# Side-chain changes at a nanobody interface with a winged helix-turn-helix protein

The target was a winged helix-turn-helix domain-containing protein from Aliarcobacter cryaerophilus.

Target sequence: MEENNLLQIKLDKNIYYSFVDKNIIKNGEKITLTKNEVLFLELLLEKPNHLISKNIIENSVFKASVDENTLRNMVYRLRKKIDTDTIATIKDLGYIIKIK

Starting nanobody: QVQLVESGGGLVQPGGSLRLSCVASGFTFNSYYITFMGWFRQAPGKEREGLSRIMESSASLTSYSDSVKGRFTISRDNAKNTVYLQMNSLKPEDTAVYYCARLDLPPTGGGLIRYWGQGTQVTVSS

Computed backbone of the complex, before any changes:
């Protein structure tokens, strides 16, 4: 048993995130994330089940203000890699990652 | 100097309980992005096994290996820089030296940095 297995977090049934490898493991298959997707997901995972505001996401992930489509498109792509339910949109405010 | 010191090991009967403690000192760097504290064990002649870890975040996310899930509970007290492992329903197969570890993941692209304690012996025997 290596520490790498301990540095994975379960996002949903058969869906894990590896903090070491910076990828999703979905049904045993590794799925690559972009740098901004990693930064966004790890930002949400620092405060799971809490709202992370758009302003915090812009400052931490993009280092700049971005238009609504830039953030929305990144979240859409990330949801395709995980599932549709783990990351929730709080309209006009930001996003929340739901971890049990 | 950085140090992790385990305590709370000993001899216990099958079905019994022990609580291990790990006191961290000398860690003053707040520049680390993600930090985990974890428990590992090594029985004679066996490879070291990861048991549990706790993420140093406001939610204190935890994870457990299948071999201990439901029997062991990891927790921490930030004010004391201490991580605990509550071990219940102990079995002879749990006999091992138990190690505390700190695992630091620096900002994007950095390698994993590992710190180990010296270990504490746990013996489960009639």
């Amino acid at each position: 048993m290596e520490e790498n297995n301990l540095l994975q977090i379960k996002l949903d049934k058969n869906i894990y995130y590896s903090f070491v490898d910076k990828n999703i493991i979905k049904n045993g298959e590794k799925i690559t994330l972009t740098k901004n997707e990693v930064l966004f997901l790890e930002l949400l995972l620092e405060k799971p089940n809490h709202l992370i505001s758009k302003n915090i996401i812009e400052n931490s992930v993009f280092k700049a203000s971005v238009d609504e489509n830039t953030l929305r498109n990144m979240v859409y792509r990330l949801r395709k890699k995980i599932d549709t339910d783990t990351i929730a949109t709080i309209k006009d405010l930001g996003y929340i990652i739901k971890i049990k | 100097q950085v140090q992790l010191v385990e305590s709370g090991g000993g001899l216990v009967q099958p079905g019994g309980s022990l609580r291990l403690s790990c006191v961290a000192s000398g860690f003053t760097f707040n520049s680390y992005y993600i930090t985990f504290m974890g428990w590992f064990r090594q029985a004679p002649g066996k490879e070291r096994e990861g048991l549990s870890r706790i993420m140093e975040s406001s939610a204190s996310l935890t994870s457990y290996s299948d071999s201990v899930k439901g029997r062991f509970t990891i927790s921490r007290d930030n004010a004391k820089n201490t991580v605990y492992l509550q071990m219940n329903s102990l079995k002879p197969e749990d006999t091992a030296v138990y190690y505390c570890a700190r695992l630091d993941l620096p900002p994007t692209g950095g390698g994993l940095i590992r710190y180990w304690g010296q270990g504490t012996q746990v013996t489960v025997s009639s």

Residues are numbered sequentially along each chain, not by an antibody scheme. The target site combined a hydrophobic surface, including Leu6, Leu7, Phe19 and Val20, with the acidic helix residues Glu3 and Glu46. The nanobody met it with all three CDR loops and part of its framework.

All structures and outcomes here were computed, and none was confirmed by experiment. Each design was made from, and compared with, the best one so far, called the reference.

## 1. Leu112Val

Leu112Val, in CDR3, left the ranking about the same. Leucine had rested against target Leu7, and valine kept that contact while adding target Val20. Elsewhere, binder Met55 lost target Phe19 and binder Ser57 lost target Glu46. The smaller hydrophobic residue seemed to trade contacts without net benefit, so Leu112 stayed.

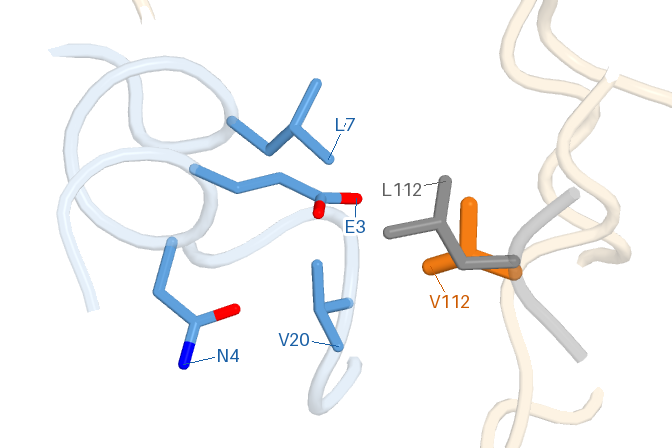
Leu112Val, with the old side chain in gray, the new one in orange, and target Glu3, Asn4, Leu7 and Val20 in blue. Here and below, any dashes link polar atoms that lie close in one sampled model; only those that persist from model to model count as bonds in the text.

## 2. Pro107Arg

With Pro107Arg in CDR3, the design ranked higher and became the reference. Proline had made no steady contact with the target, whereas arginine formed a salt bridge with target Glu46. Pairing a long, positive side chain with that carboxylate probably explained the gain, which came even though binder Ala59 lost contact with target Pro48.

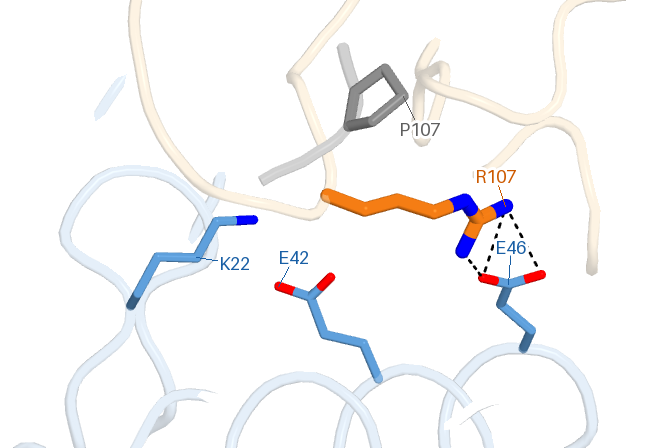
Pro107Arg beside target Lys22, Glu42 and Glu46.

## 3. Gly110Ser

The CDR3 mutation Gly110Ser made no appreciable difference to predicted binding. Glycine had lacked a steady partner, and serine only grazed target Val20. A small hydroxyl group presumably had little to offer a nonpolar side chain, and Gly110 was retained.

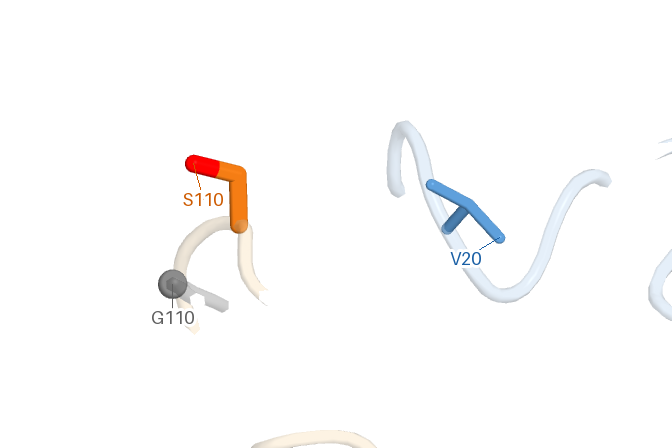
Gly110Ser near target Val20.

## 4. Arg107Tyr/Arg114Leu

Arg107Tyr/Arg114Leu, both in CDR3, ranked far lower than the reference. Tyr107 lay against target Glu42 and hydrogen-bonded to target Glu46, but could not reproduce the salt bridge. Arg114 had both packed and formed a salt bridge with target Glu3, while leucine found no steady partner. Removing positive charge opposite these glutamates was a likely cause, although the cost could not be divided between the mutations. Both arginines stayed.

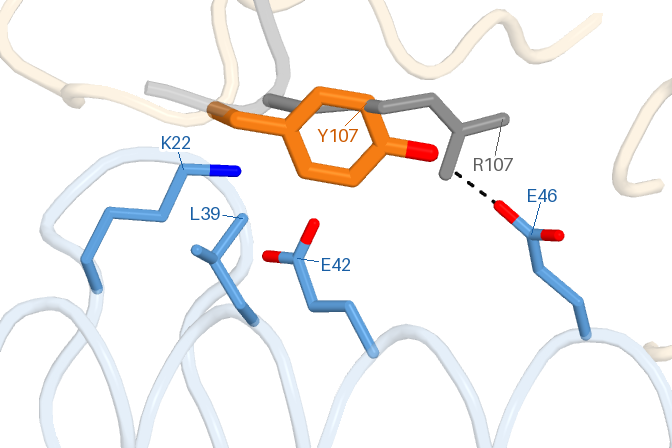
Arg107Tyr with target Lys22, Leu39, Glu42 and Glu46.

## 5. Leu103Phe

Leu103Phe, in CDR3, was predicted to strengthen binding and was carried forward. Leucine had touched only target Leu7, whereas phenylalanine also reached target Glu3, about one helical turn away. The broader ring probably covered more of this helix face, where even glutamate offers nonpolar carbons for packing.

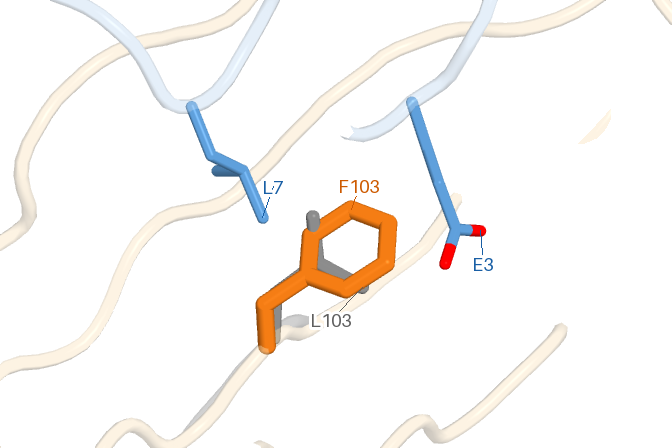
Leu103Phe beside target Glu3 and Leu7.

## 6. Gly110Tyr

The design carrying Gly110Tyr in CDR3 ranked about level with the reference. Glycine had only brushed target Val20, while tyrosine lay against target Asp21 and Lys22. Binder Ile34 also exchanged target Phe19 for Glu42. Since neither serine nor tyrosine helped, position 110 appeared to be peripheral, and glycine remained.

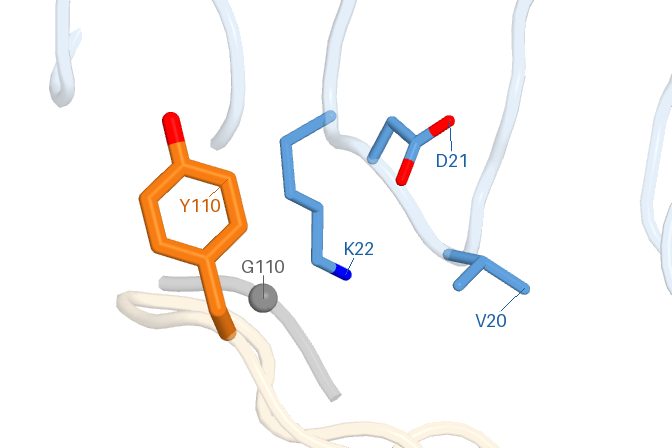
Gly110Tyr with target Val20, Asp21 and Lys22.

## 7. Ser58Pro/Phe103Leu

Ser58Pro/Phe103Leu, spanning CDR2 and CDR3, ranked lower and was set aside. Residue 58 shifted from target Glu46 to Lys47, and residue 103 lost target Glu3. Binder Ala59 gained target Pro48, but framework Gly50 and Ser65 lost target Met1, and binder Thr108 lost target Leu39. Undoing design 5 plausibly contributed, while proline's own effect remained unresolved.

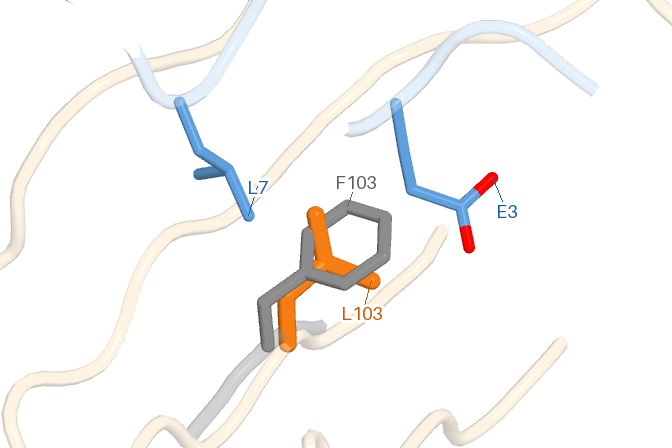
Phe103Leu near target Glu3 and Leu7.

## 8. Met55Gln/Thr108Ile

Met55Gln/Thr108Ile was predicted to weaken binding, and neither mutation was kept. In CDR2, methionine had nestled against target Phe19 and Glu46, whereas glutamine only skimmed target Leu45 and Glu46. In CDR3, isoleucine preserved threonine's contacts with target Lys35 and Leu39. Binder Leu61 gained target Leu45, and binder Ile34 lost target Glu46. A polar amide may have replaced methionine's nonpolar packing poorly, but neither mutation was tested alone.

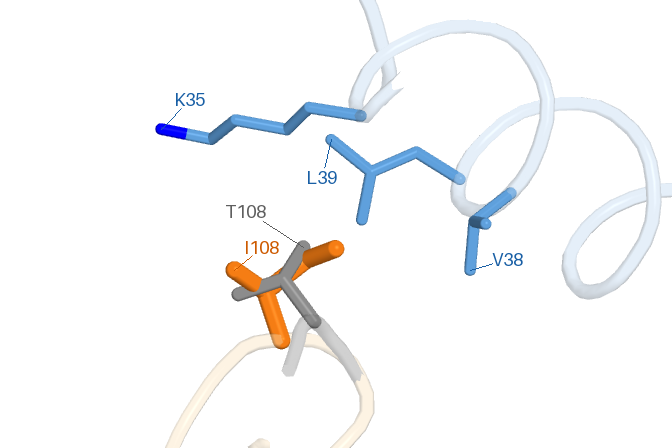
Thr108Ile with target Lys35, Val38 and Leu39.

## 9. Phe36Tyr

Phe36Tyr, in CDR1, ranked far lower, so phenylalanine stayed. Both rings contacted target Leu7 and Phe19, and the visible losses lay elsewhere: binder Ile34 lost target Phe19 and Glu46, and binder Gly50 lost its backbone hydrogen bond with target Met1. Tyrosine adds only a hydroxyl, but that group needs room and is costly to bury without a partner. It may have unsettled the nanobody's fit against this hydrophobic surface.

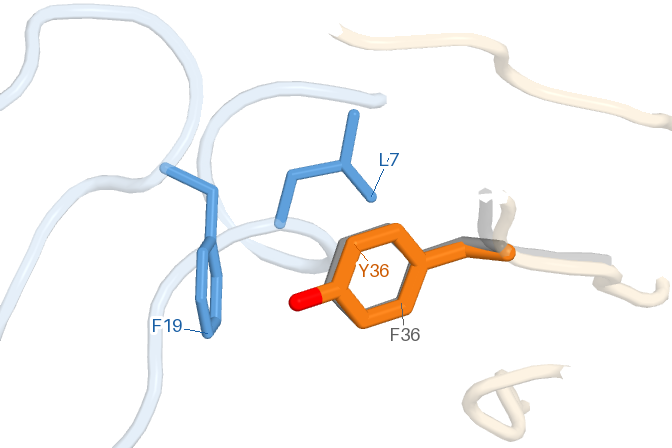
Phe36Tyr beside target Leu7 and Phe19.

## 10. Leu61Gly

Predicted binding was essentially unchanged by Leu61Gly in CDR2. Removing the side chain ended its contact with target Ile9, while binder Ser57 gained a hydrogen bond to target Glu46. Either the leucine contributed little or the new bond compensated for it. The reference kept Leu61.

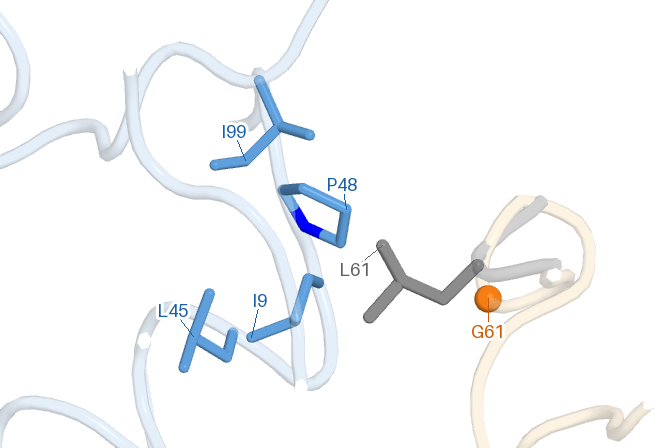
Leu61Gly with target Ile9, Leu45, Pro48 and Ile99.

## 11. Leu105Val

Leu105Val, in CDR3, ranked on a par with the reference and was not adopted. Leucine had spanned target Phe19 and Val20, while the shorter valine reached only Phe19. Contact with target Val20 from this position therefore seemed dispensable.

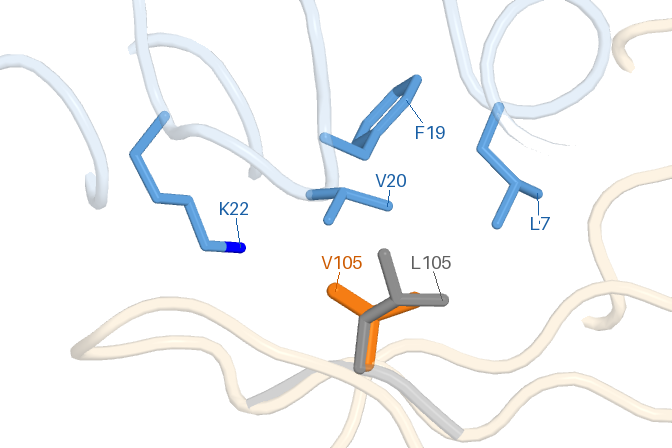
Leu105Val near target Leu7, Phe19, Val20 and Lys22.

## 12. Leu105Ile/Gly109Leu

The CDR3 pair Leu105Ile/Gly109Leu left the ranking about where it was. Isoleucine retained target Phe19 and Val20. Gly109 had lightly touched target Val20 and Lys22, and leucine merely grazed the latter, so its bulk apparently found little to cover. Binder Ile34 moved from target Glu46 to Glu42. The reference did not change.

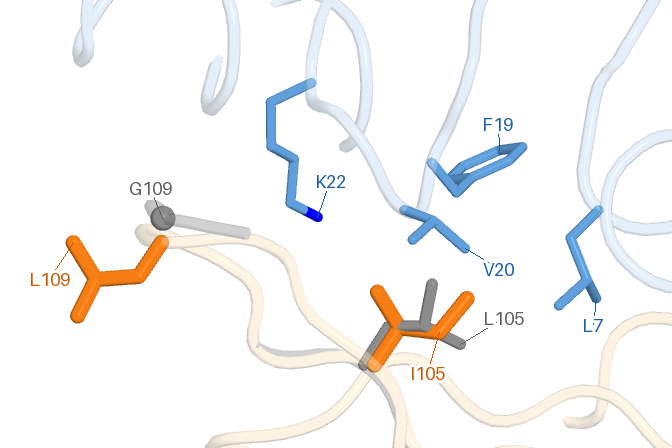
Leu105Ile/Gly109Leu with target Leu7, Phe19, Val20 and Lys22.

## 13. Phe36Val/Ser58Tyr

Phe36Val/Ser58Tyr, in CDR1 and CDR2, was predicted to weaken binding greatly and was dropped. Valine held target Leu7 but no longer reached Phe19, and residue 58 moved from target Glu46 to Lys47. Binder Ile34 and Met55 also lost target Glu46, and binder Thr108 lost target Leu39. A gap left by the Phe36 ring was a plausible cause, but added bulk at position 58 could also have contributed.

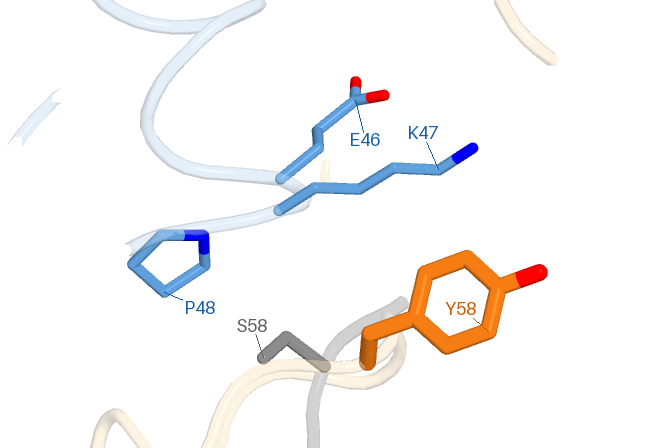
Ser58Tyr beside target Glu46, Lys47 and Pro48.

## 14. Ala59Gly/Leu105Ile

Ala59Gly/Leu105Ile ranked higher and became the reference. Residue 59, in CDR2, had no steady target contact before or after. In CDR3, Ile105 kept target Phe19 and Val20 and added Leu7, although binder Ile34 lost target Glu46 and binder Met55 lost target Phe19.

Wider hydrophobic coverage may have helped, yet isoleucine had brought neither that contact nor a gain in design 12. Glycine's flexibility might have eased the fit here, or Leu109 might have masked a benefit there. The gain could be assigned only to the pair.

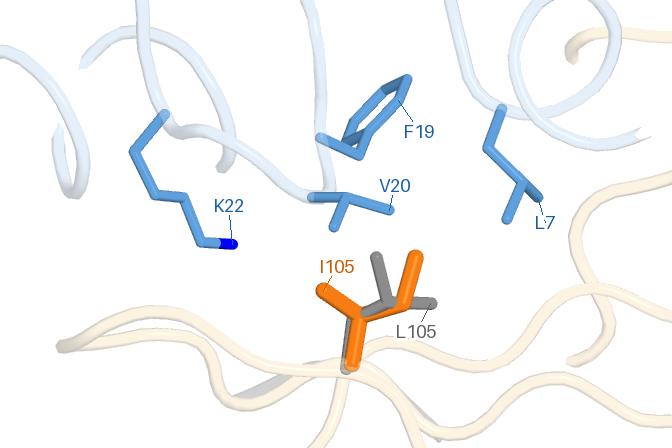
Leu105Ile with target Leu7, Phe19, Val20 and Lys22.

## 15. Phe103Leu

On its own, Phe103Leu in CDR3 ranked lower, and phenylalanine was retained. Leucine kept target Leu7 but lost Glu3, and framework Phe40 lost target Leu6. This mirrored design 5, supporting the inference that the aromatic ring covered the target helix better.

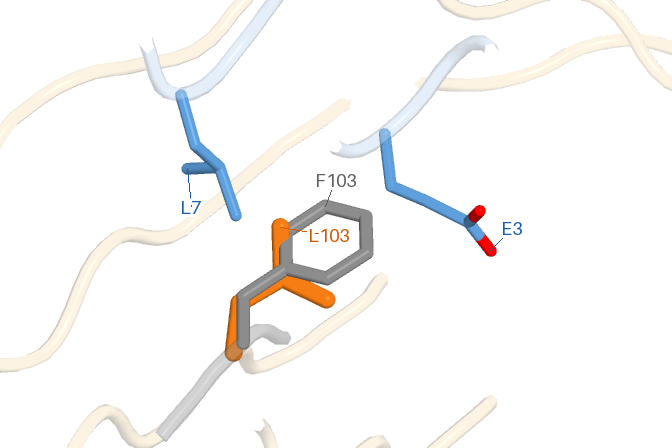
Phe103Leu beside target Glu3 and Leu7.

## 16. Ser58Arg

Ser58Arg, in CDR2, was predicted to weaken binding and was not kept. Serine had hydrogen-bonded to the backbone of target Glu46, whereas arginine made only glancing contact with that residue. Binder Met55 regained target Phe19 without rescuing the design. Unlike Arg107, this arginine formed no salt bridge, suggesting that length and geometry mattered more here than charge.

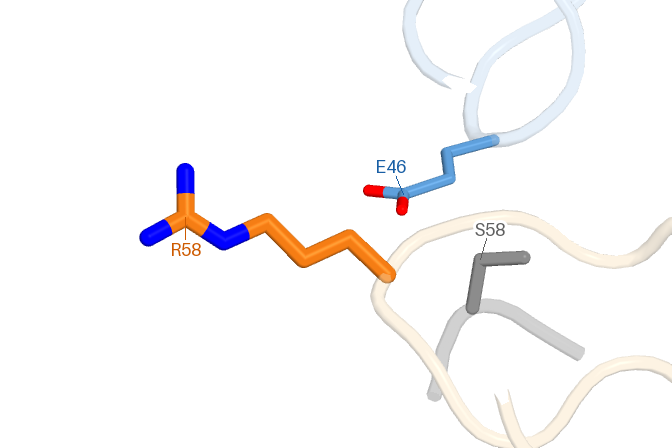
Ser58Arg near target Glu46.

## The best design and what the target favored

Design 14 was the best overall. It carried Ala59Gly/Leu103Phe/Leu105Ile/Pro107Arg, ranked far higher than the start and had a confidently predicted interface.

Final nanobody: QVQLVESGGGLVQPGGSLRLSCVASGFTFNSYYITFMGWFRQAPGKEREGLSRIMESSGSLTSYSDSVKGRFTISRDNAKNTVYLQMNSLKPEDTAVYYCARFDIPRTGGGLIRYWGQGTQVTVSS

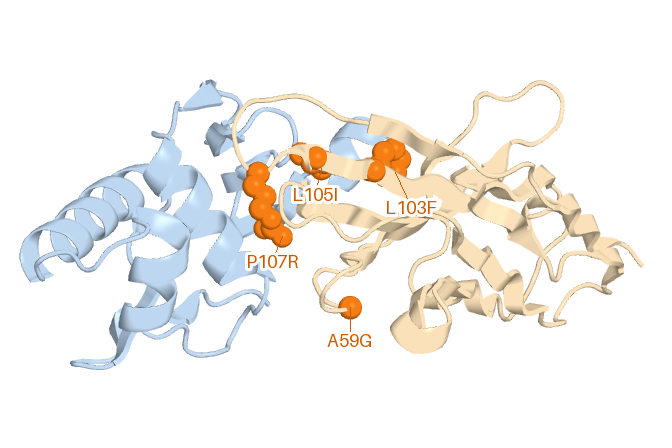
The final complex, with the target in pale blue, the binder in pale orange and the side chains that differ from the start as orange spheres.

The predictions favored hydrophobic cover over target Leu7, Phe19 and Val20, with phenylalanine at binder positions 36 and 103. Positions 105 and 112 tolerated different aliphatic residues, and Ile105 ranked best in combination with Gly59. Around this patch, the favored design paired binder Arg107 with target Glu46 and binder Arg114 with target Glu3. It also kept a small hydrogen-bonding serine at binder position 58 and a nonpolar methionine at 55, although the evidence for Arg114 and Met55 came only from paired mutations.

Binder Arg53 hydrogen-bonded to the backbone of target Leu6 and Gln8, and framework Phe40, Gly50 and Ser65 met the target's N-terminal end, but none of these was varied. Added bulk at binder positions 109 and 110 brought no evident benefit, and the Leu61 side chain appeared dispensable.

The predictions argued against adding a hydroxyl to binder Phe36, shrinking Phe103 to leucine, placing arginine at 58, or removing the arginines at 107 and 114 together.